# Shaping a nanobody against a SnoaL-like polyketide cyclase

The target was a SnoaL-like polyketide cyclase from Bacteroidales: MNTNRQLIEQFLQFINTGDAAIGKPIISDDVIFYAPTSPEPMKGFEGYMGVLAMMRGAMPDIQWKIEETISEGDKILVRYTMTGTQTQPLMGMPATGKKICVTAMNIYEFKDGKIIREHGLPDMFSLLMQLGVIPAPGQ

The starting nanobody, numbered sequentially along its chain, was: QVQLVESGGGLVQAGDSLRLSCAASGRTFGLYQVGWFRQAPGKERERVASIFPSPGIPDYADSVKGRFTISRDNAKRTLYLQMNTLKPEDTAVYYCAAVDFGAEVYWGQGTQVTVSS

Predicted starting complex, target first:
């Protein structure tokens, strides 16, 4: 069995609940993560919790589903389907009440039984189209 | 902030090929999701193709699948759209776009593509 694979399953439980007690044992205190919100990497478990809380606050029903994984050495690429309903403001957008179903691609690095790096790549164009921020095809 | 400049538009015949380029300046190009949108007269702007920043996986509108190919060259800060087997319904102003997680969308000025029957 792949120990890094088990960490991803627990990480899924963490992000789908927002429960820090699930995430803290498997995420480095000094985790480095990348998101399209900044050209510079962000650091620290508390910073990670802040981004997750923002997303779960705007979409209380947000859920990630693992669609596939690709493992190589100490890295795992995970392709997710991310679903949710925006019922609260998100990044300056007022609550739209709209549902989203978008792809996200995340690369995780592992060391000593912990996640030490995440590079998160959500499909932002699809997200913005589904929230009505930019036009969708055939509208 | 990022600036986007499209080039390569023009007047072509149905069945022809055309390649659009989008030069980016400003922030690190490799961290953005980038894509091509188009707007025909009297219609809403629509996504044609987009590509993740890494590992560079493309996504296409159904109407262009198999005919158009999006690619990016992060070293040259350039986004491309190869358009093959052009049809009159592909006539539109084509826009390059980039987006960050803060939901800010940066648009180019647009380049006209006209496909005659």
């Amino acid at each position: 069995m792949n120990t890094n694979r088990q960490l991803i399953e627990q990480f899924l439980q963490f992000i789908n609940t927002g429960d820090a007690a699930i995430g803290k044992p498997i995420i480095s205190d000094d985790v480095i993560f990348y998101a399209p919100t900044s050209p510079e990497p962000m650091k620290g478990f508390e910073g990670y919790m802040g981004v997750l809380a923002m997303m779960r606050g705007a979409m209380p029903d947000i859920q990630w589903k693992i669609e596939e994984t690709i493992s190589e050495g100490d890295k795992i690429l995970v392709r997710y389907t991310m679903t949710g309903t925006q019922t609260q403001p998100l990044m300056g957008m007022p609550a739209t009440g709209k549902k989203i179903c978008v792809t996200a691609m995340n690369i995780y690095e592992f060391k000593d039984g912990k996640i030490i790096r995440e590079h998160g790549l959500p499909d932002m164009f699809s997200l913005l189209m589904q929230l009505g921020v930019i036009p969708a095809p055939g509208q | 902030q990022v600036q986007l400049v499209e080039s390569g538009g023009g007047l072509v015949q149905a069945g022809d090929s055309l390649r659009l380029s989008c030069a980016a300046s400003g922030r690190t190009f490799g961290l953005y999701q980038v894509g091509w949108f188009r707007q025909a007269p009297g219609k809403e702007r629509e996504r044609v193709a987009s590509i993740f920043p890494s590992p560079g996986i493309p996504d296409y509108a159904d109407s262009v699948k198999g005919r158009f190919t999006i690619s990016r060259d992060n070293a040259k800060r350039t986004l491309y759209l190869q358009m093959n087997t052009l049809k009159p319904e592909d006539t539109a102003v084509y826009y390059c776009a980039a987006v960050d997680f803060g939901a800010e969308v940066y648009w180019g000025q647009g380049t006209q593509v006209t496909v005659s029957s």

Every structure and every effect on binding described here was computed, not measured.

## The CDR loops and target residues 121–128

Round 1 tried V99F in the nanobody's CDR3, and the predicted outcome for binding was a large loss against the starting design. V99 had rested against M124, F125 and L128, a hydrophobic patch on a target helix. With phenylalanine, the nanobody could not be placed reliably on the target, which suggested that the ring was too bulky for the space.

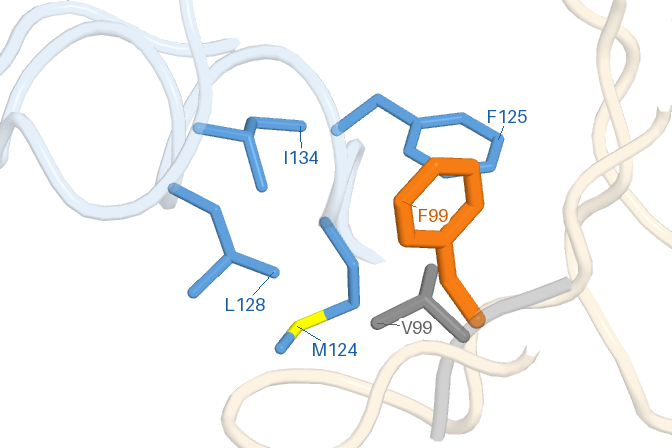
V99F overlaid on the earlier pose, with the old side chain in gray, the new one in orange, and target M124, F125, L128 and I134 in blue. The close-ups each come from a single predicted structure, whose polar contacts are dashed; some don't hold up in repeat predictions, and the text doesn't count them.

Round 2 examined V99I, and predicted binding fell below that of the starting design. Isoleucine is only one carbon larger than valine, yet it too left the pose uncertain. The fit against target M124, F125 and L128 was probably already snug.

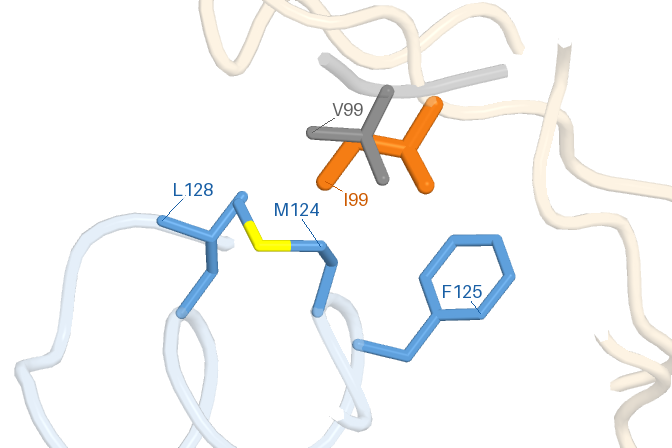
V99I beside target M124, F125 and L128.

Round 3 paired F52L with S54D in CDR2; relative to the start, modelled binding deteriorated. F52 had lain across target L121, P122 and D123, while S54 only grazed L121. No dependable pose emerged. Either losing the ring or adding a negative charge could have been responsible.

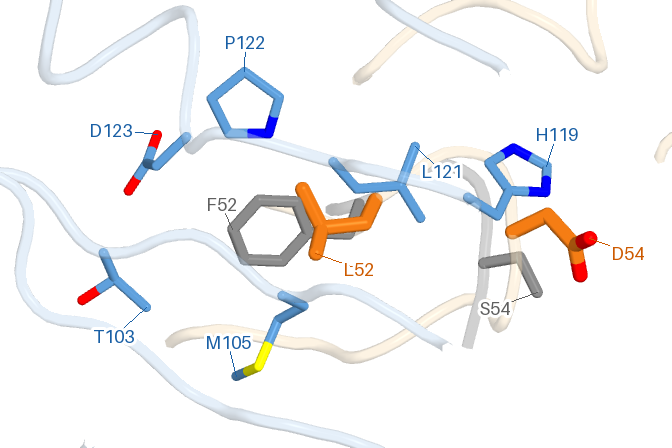
F52L and S54D with nearby target residues, including H119, L121, P122 and D123.

With Q33R in CDR1, round 4 left the starting design as by far the better predicted binder. Q33 had hydrogen-bonded to target D123 and to the backbone of M124 and F125. Arginine might seem a natural partner for aspartate, but the variant found no convincing pose, perhaps because the longer side chain could not reproduce those bonds.

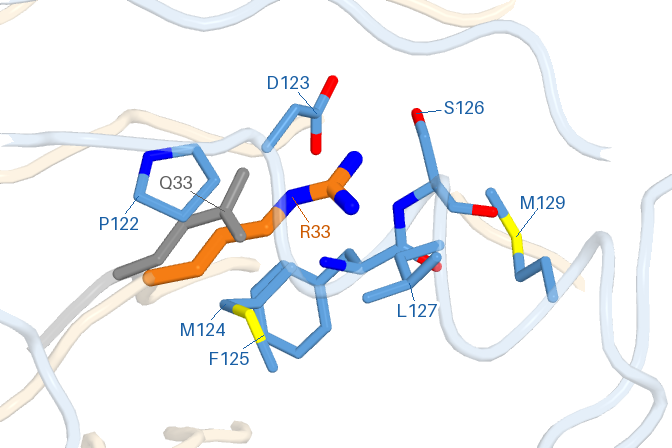
Q33R overlaid on the earlier pose, among target residues including D123, M124 and F125.

For F52N in round 5, the computed outcome was a loss against the start. A small polar amide offered much less surface than phenylalanine to lay over target L121, P122 and D123, a plausible reason why the binding position became uncertain.

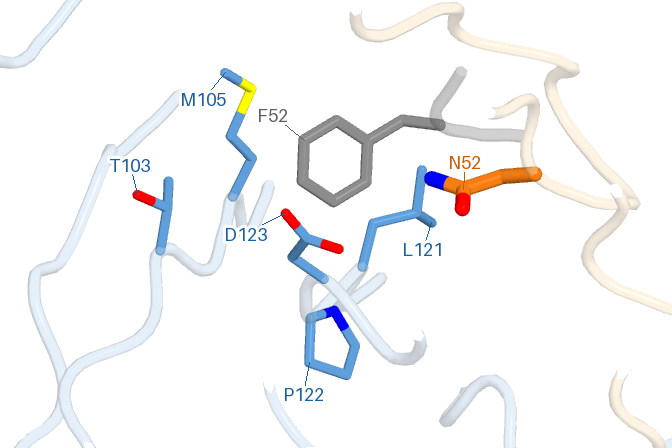
F52N with target T103, M105, L121, P122 and D123.

Round 6 tested Q33M, and the result was a steep drop in predicted binding from the starting design. Methionine is about as long as glutamine but lacks the amide that bonded to target D123 and the adjoining backbone. The absence of a reliable pose suggested that matching the size was not enough.

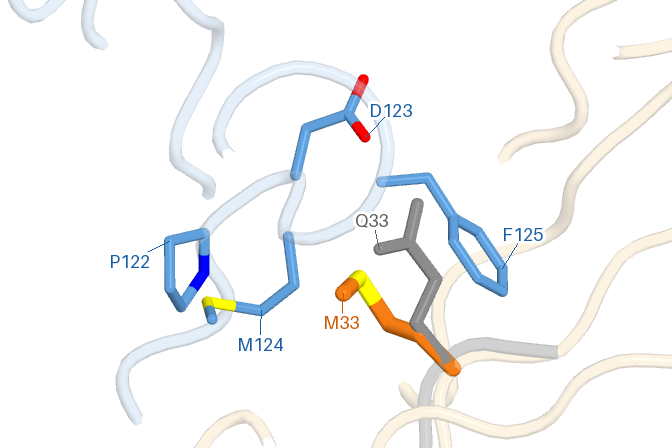
Q33M overlaid on the earlier pose, beside target P122, D123, M124 and F125.

## The rim and the ring at position 52

Round 7 brought I57L in CDR2; compared with the start, predicted binding improved. Both side chains leaned on target M105, and binder F52 gained a contact with target T103. Moving the side chain's branch point may have let the loop settle more comfortably. The I57L variant became the best design so far.

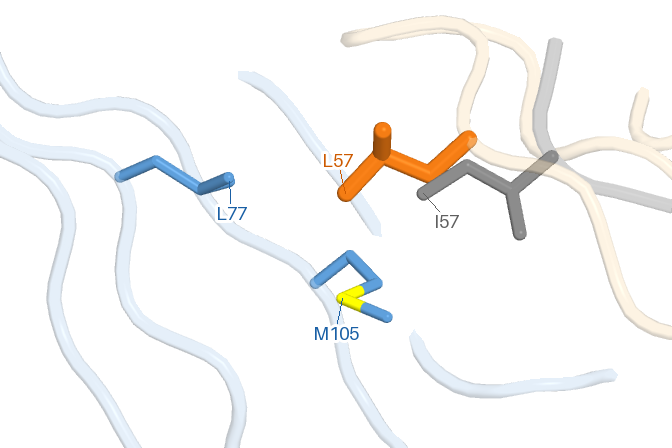
I57L beside target L77 and M105.

When R27S went into CDR1 in round 8, the best design so far remained the better predicted binder. R27 had only brushed target P39, and serine made no lasting contact. Binder G102 gained a backbone hydrogen bond with target P36, while F52 lost its contact with target T103. These mixed changes did not clearly explain the decline.

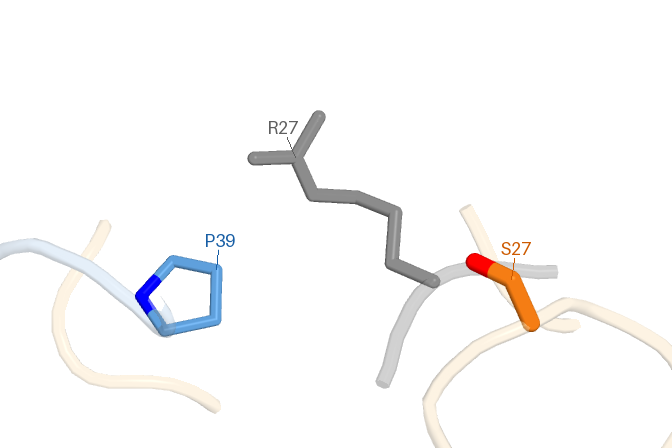
R27S near target P39.

The predicted outcome for F52Y in round 9 was a large loss against the best design so far. F52 had been nestled against target T103, M105, P122 and D123, and the tyrosine variant had no trustworthy pose. In that particular arrangement, there may have been no room for an added hydroxyl.

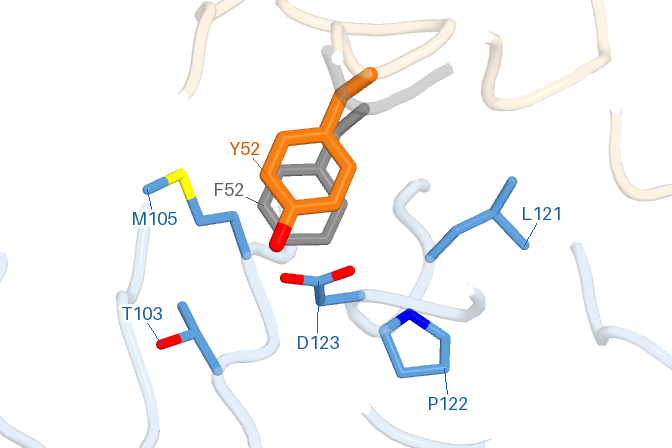
F52Y with target T103, M105, L121, P122 and D123.

## CDR3 and neighbouring CDR1

Round 10 examined D100E in CDR3, and the result was a large predicted gain over the best design so far. D100 had only skimmed target L121 and M124, and glutamate had no stable contact of its own, but the pose shifted. Binder Y32 now lay against target P36 and L121 and hydrogen-bonded to the backbone of P122. Meanwhile, F52 left target T103 and M105, and Q33 stopped packing against target D123 while keeping its hydrogen bond.

The benefit therefore seemed indirect, arising from how the nanobody sat as a whole. D100E was carried forward with I57L.

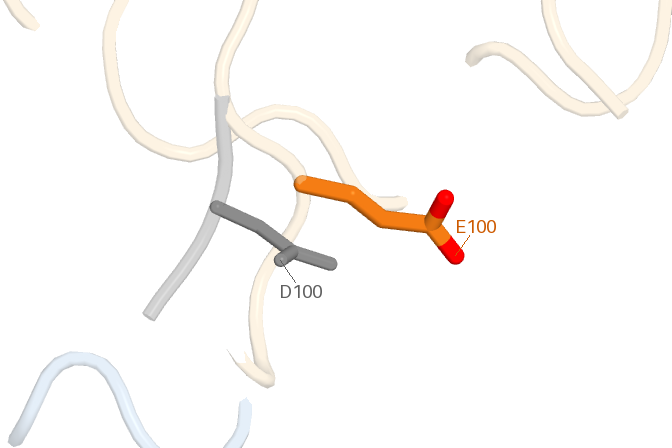
D100E with the old binder overlaid on the new pose and no target residue close enough to draw.

Round 11 introduced Q33I; against the best design so far, modelled binding deteriorated sharply. Q33 had kept its hydrogen bonds to target D123 and the M124 and F125 backbone through the shift. Isoleucine could supply none of them and gave no reliable pose. As with arginine and methionine, the likely problem was the missing amide.

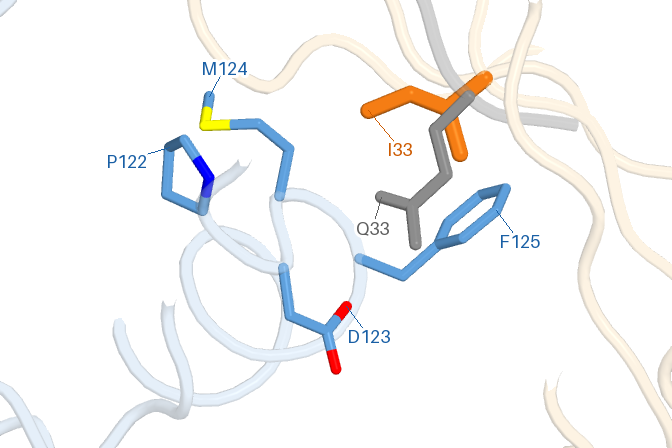
Q33I overlaid on the earlier pose, beside target P122, D123, M124 and F125.

With F101Y in CDR3, round 12 roughly matched the best design so far in predicted binding. Either ring covered P36, S38 and P39 on a target loop, so the hydroxyl appeared to be easily accommodated. Binder F52 picked up a contact with target D123 to no evident benefit, and the replacement was not kept.

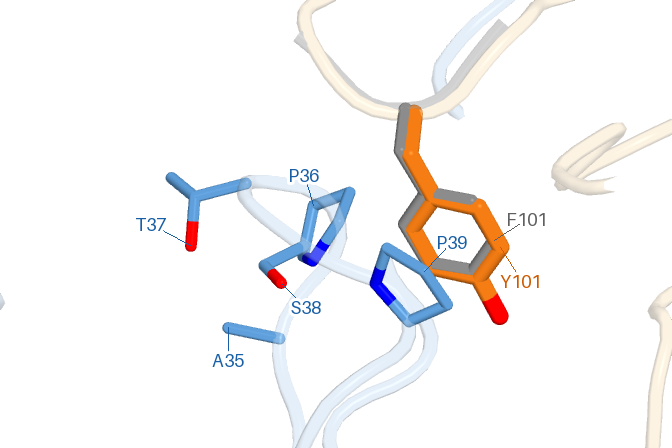
F101Y beside target residues A35 through P39.

## CDR2 along the target strand

Round 13 revisited F52Y, and against the best design so far the predicted outcome was a wash. Tyrosine preserved the packing against target L121 and P122 and added hydrogen bonds to their backbone. The pose shift since round 9 had probably made room for the hydroxyl, although the new bonds may only have repaid the cost of taking it out of water. F52 stayed.

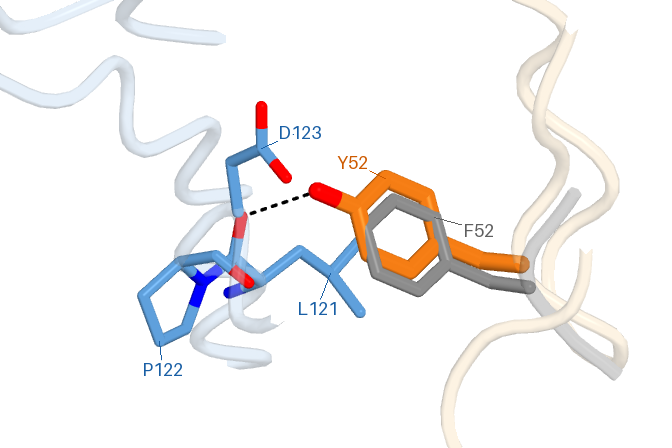
F52Y beside target L121, P122 and D123.

Round 14 tested P55V in CDR2, and computed binding rose above that of the best design so far. Valine sat against target L121, as proline had, and neighbouring binder S54 gained a hydrogen bond to target H119. Releasing proline's backbone constraint may have helped the loop fit the strand. P55V joined I57L and D100E.

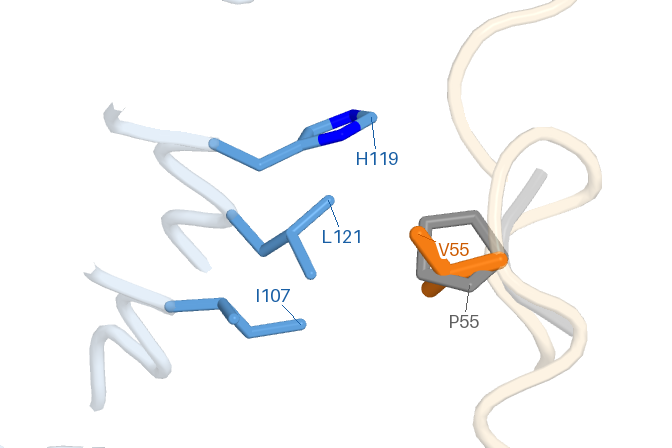
P55V with target I107, H119 and L121.

## Across CDR2 and CDR3

Round 15 combined F52Y and F101Y; relative to the best design so far, predicted binding improved. Y52 kept the contact with target L121 but lost P122, and the hydrogen bonds of round 13 did not appear. Y101 spread onto target T37 in addition to P36, S38 and P39.

Each replacement had been neutral alone, but that was before P55V, so the gain could not be assigned to either. Both were carried forward.

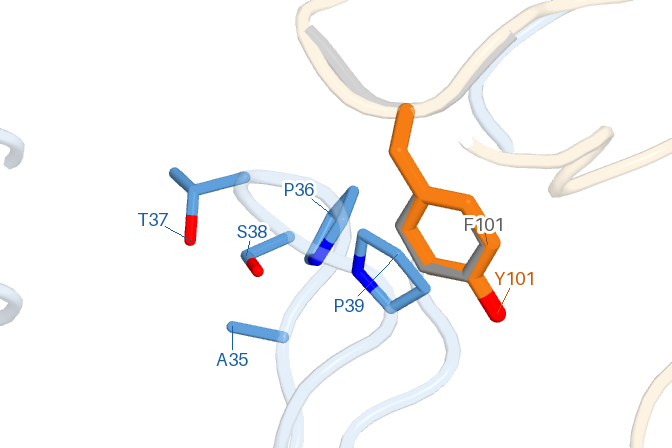
F101Y alongside target A35, P36, T37, S38 and P39.

With Y101P, round 16 left the best design so far as much the better predicted binder. Proline still reached target S38 and P39 but gave up P36 and T37, and binder V99 lost touch with target M124. Removing the broad ring and constraining the backbone probably disturbed CDR3 at both the target loop and the helix.

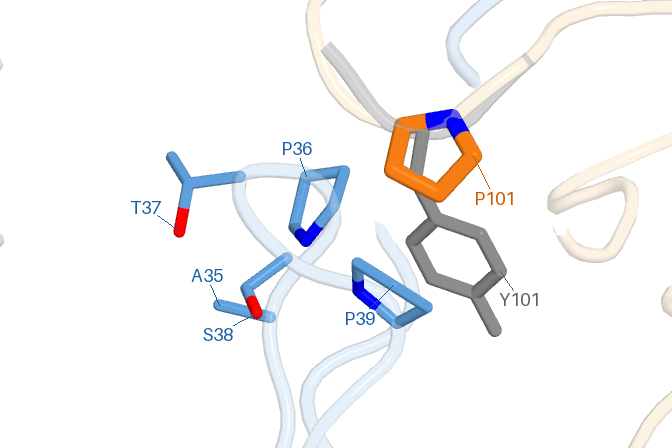
Y101P beside target residues A35 through P39.

For S54T in CDR2 together with A98V in CDR3, the predicted outcome of round 17 was a tie with the best design so far. S54 had lightly touched target H119 and L121, and threonine only grazed H119. Valine, like alanine, hardly reached target F125. Such marginal contacts were consistent with the lack of change, and neither replacement was kept.

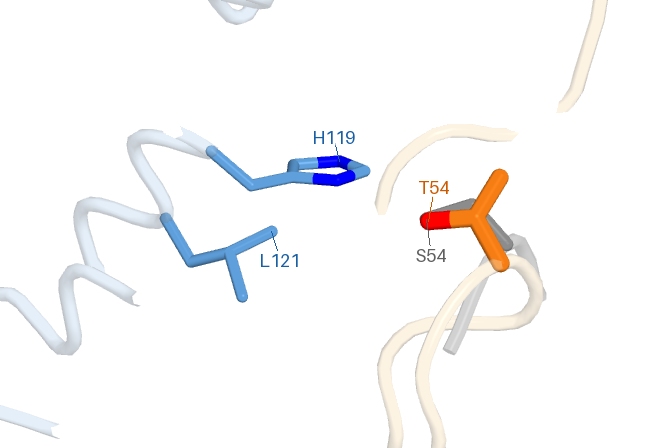
S54T near target H119 and L121.

Round 18 examined A98T, and predicted binding fell far below that of the best design so far. Position 98 still only brushed target F125, but binder Y32 lost its packing against target L121 and M124 and its hydrogen bond to the P122 backbone. New contacts from binder Q33, E46 and R47, to target D123, P137 and F125 respectively, did not compensate. Since similarly sized valine had been tolerated alongside S54T, threonine's polarity seemed a likelier cause than its bulk.

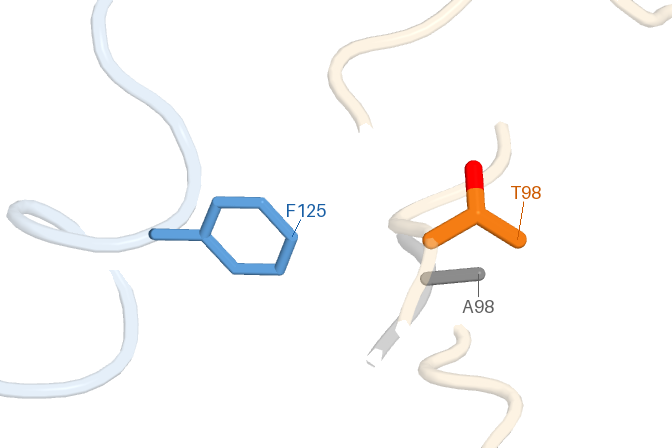
A98T near target F125.

## The whole interface

The best design overall came from round 15 and carried F52Y, P55V, I57L, D100E and F101Y. It had a confidently modelled interface and was predicted to bind far better than the start.

Its sequence was: QVQLVESGGGLVQAGDSLRLSCAASGRTFGLYQVGWFRQAPGKERERVASIYPSVGLPDYADSVKGRFTISRDNAKRTLYLQMNTLKPEDTAVYYCAAVEYGAEVYWGQGTQVTVSS

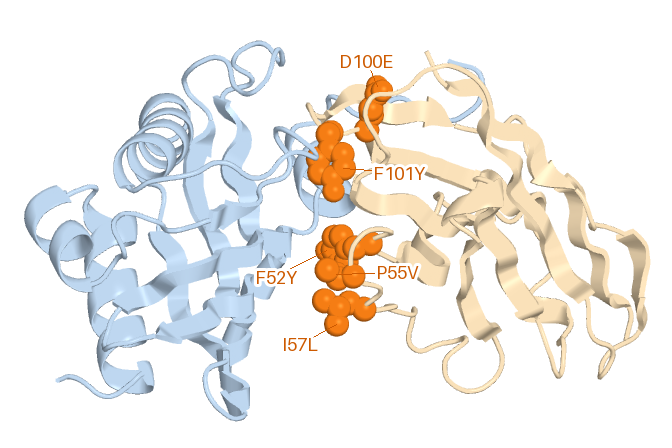
The final complex, with the target in pale blue, the binder in pale orange and the side chains that differ from the start as orange spheres.

The predictions favored a polar anchor surrounded by hydrophobic packing. Binder Q33 hydrogen-bonded to target D123 and the M124 and F125 backbone, while framework R47 added a salt bridge to D123 and a hydrogen bond to S126. A compact valine at binder position 99 fitted against target M124, F125 and L128. Framework F37 and W107, never varied, extended the packing toward target M129, I134 and P137.

Around that core, the predictions favored aromatic rings: Y32 between target P36 and L121, position 52 on target L121, and position 101 along the target's P36–P39 loop. Tyrosines at 52 and 101 helped when introduced together after the pose had shifted. Valine at 55 suited the target strand. Leucine at 57 and glutamate at 100 also earned their places, although neither was a main contact in the final complex.

The replacements to avoid, by these predictions, were those that removed the amide at binder position 33, enlarged 99, took the aromatic ring from 52 or 101, or put threonine at 98 or serine at 27.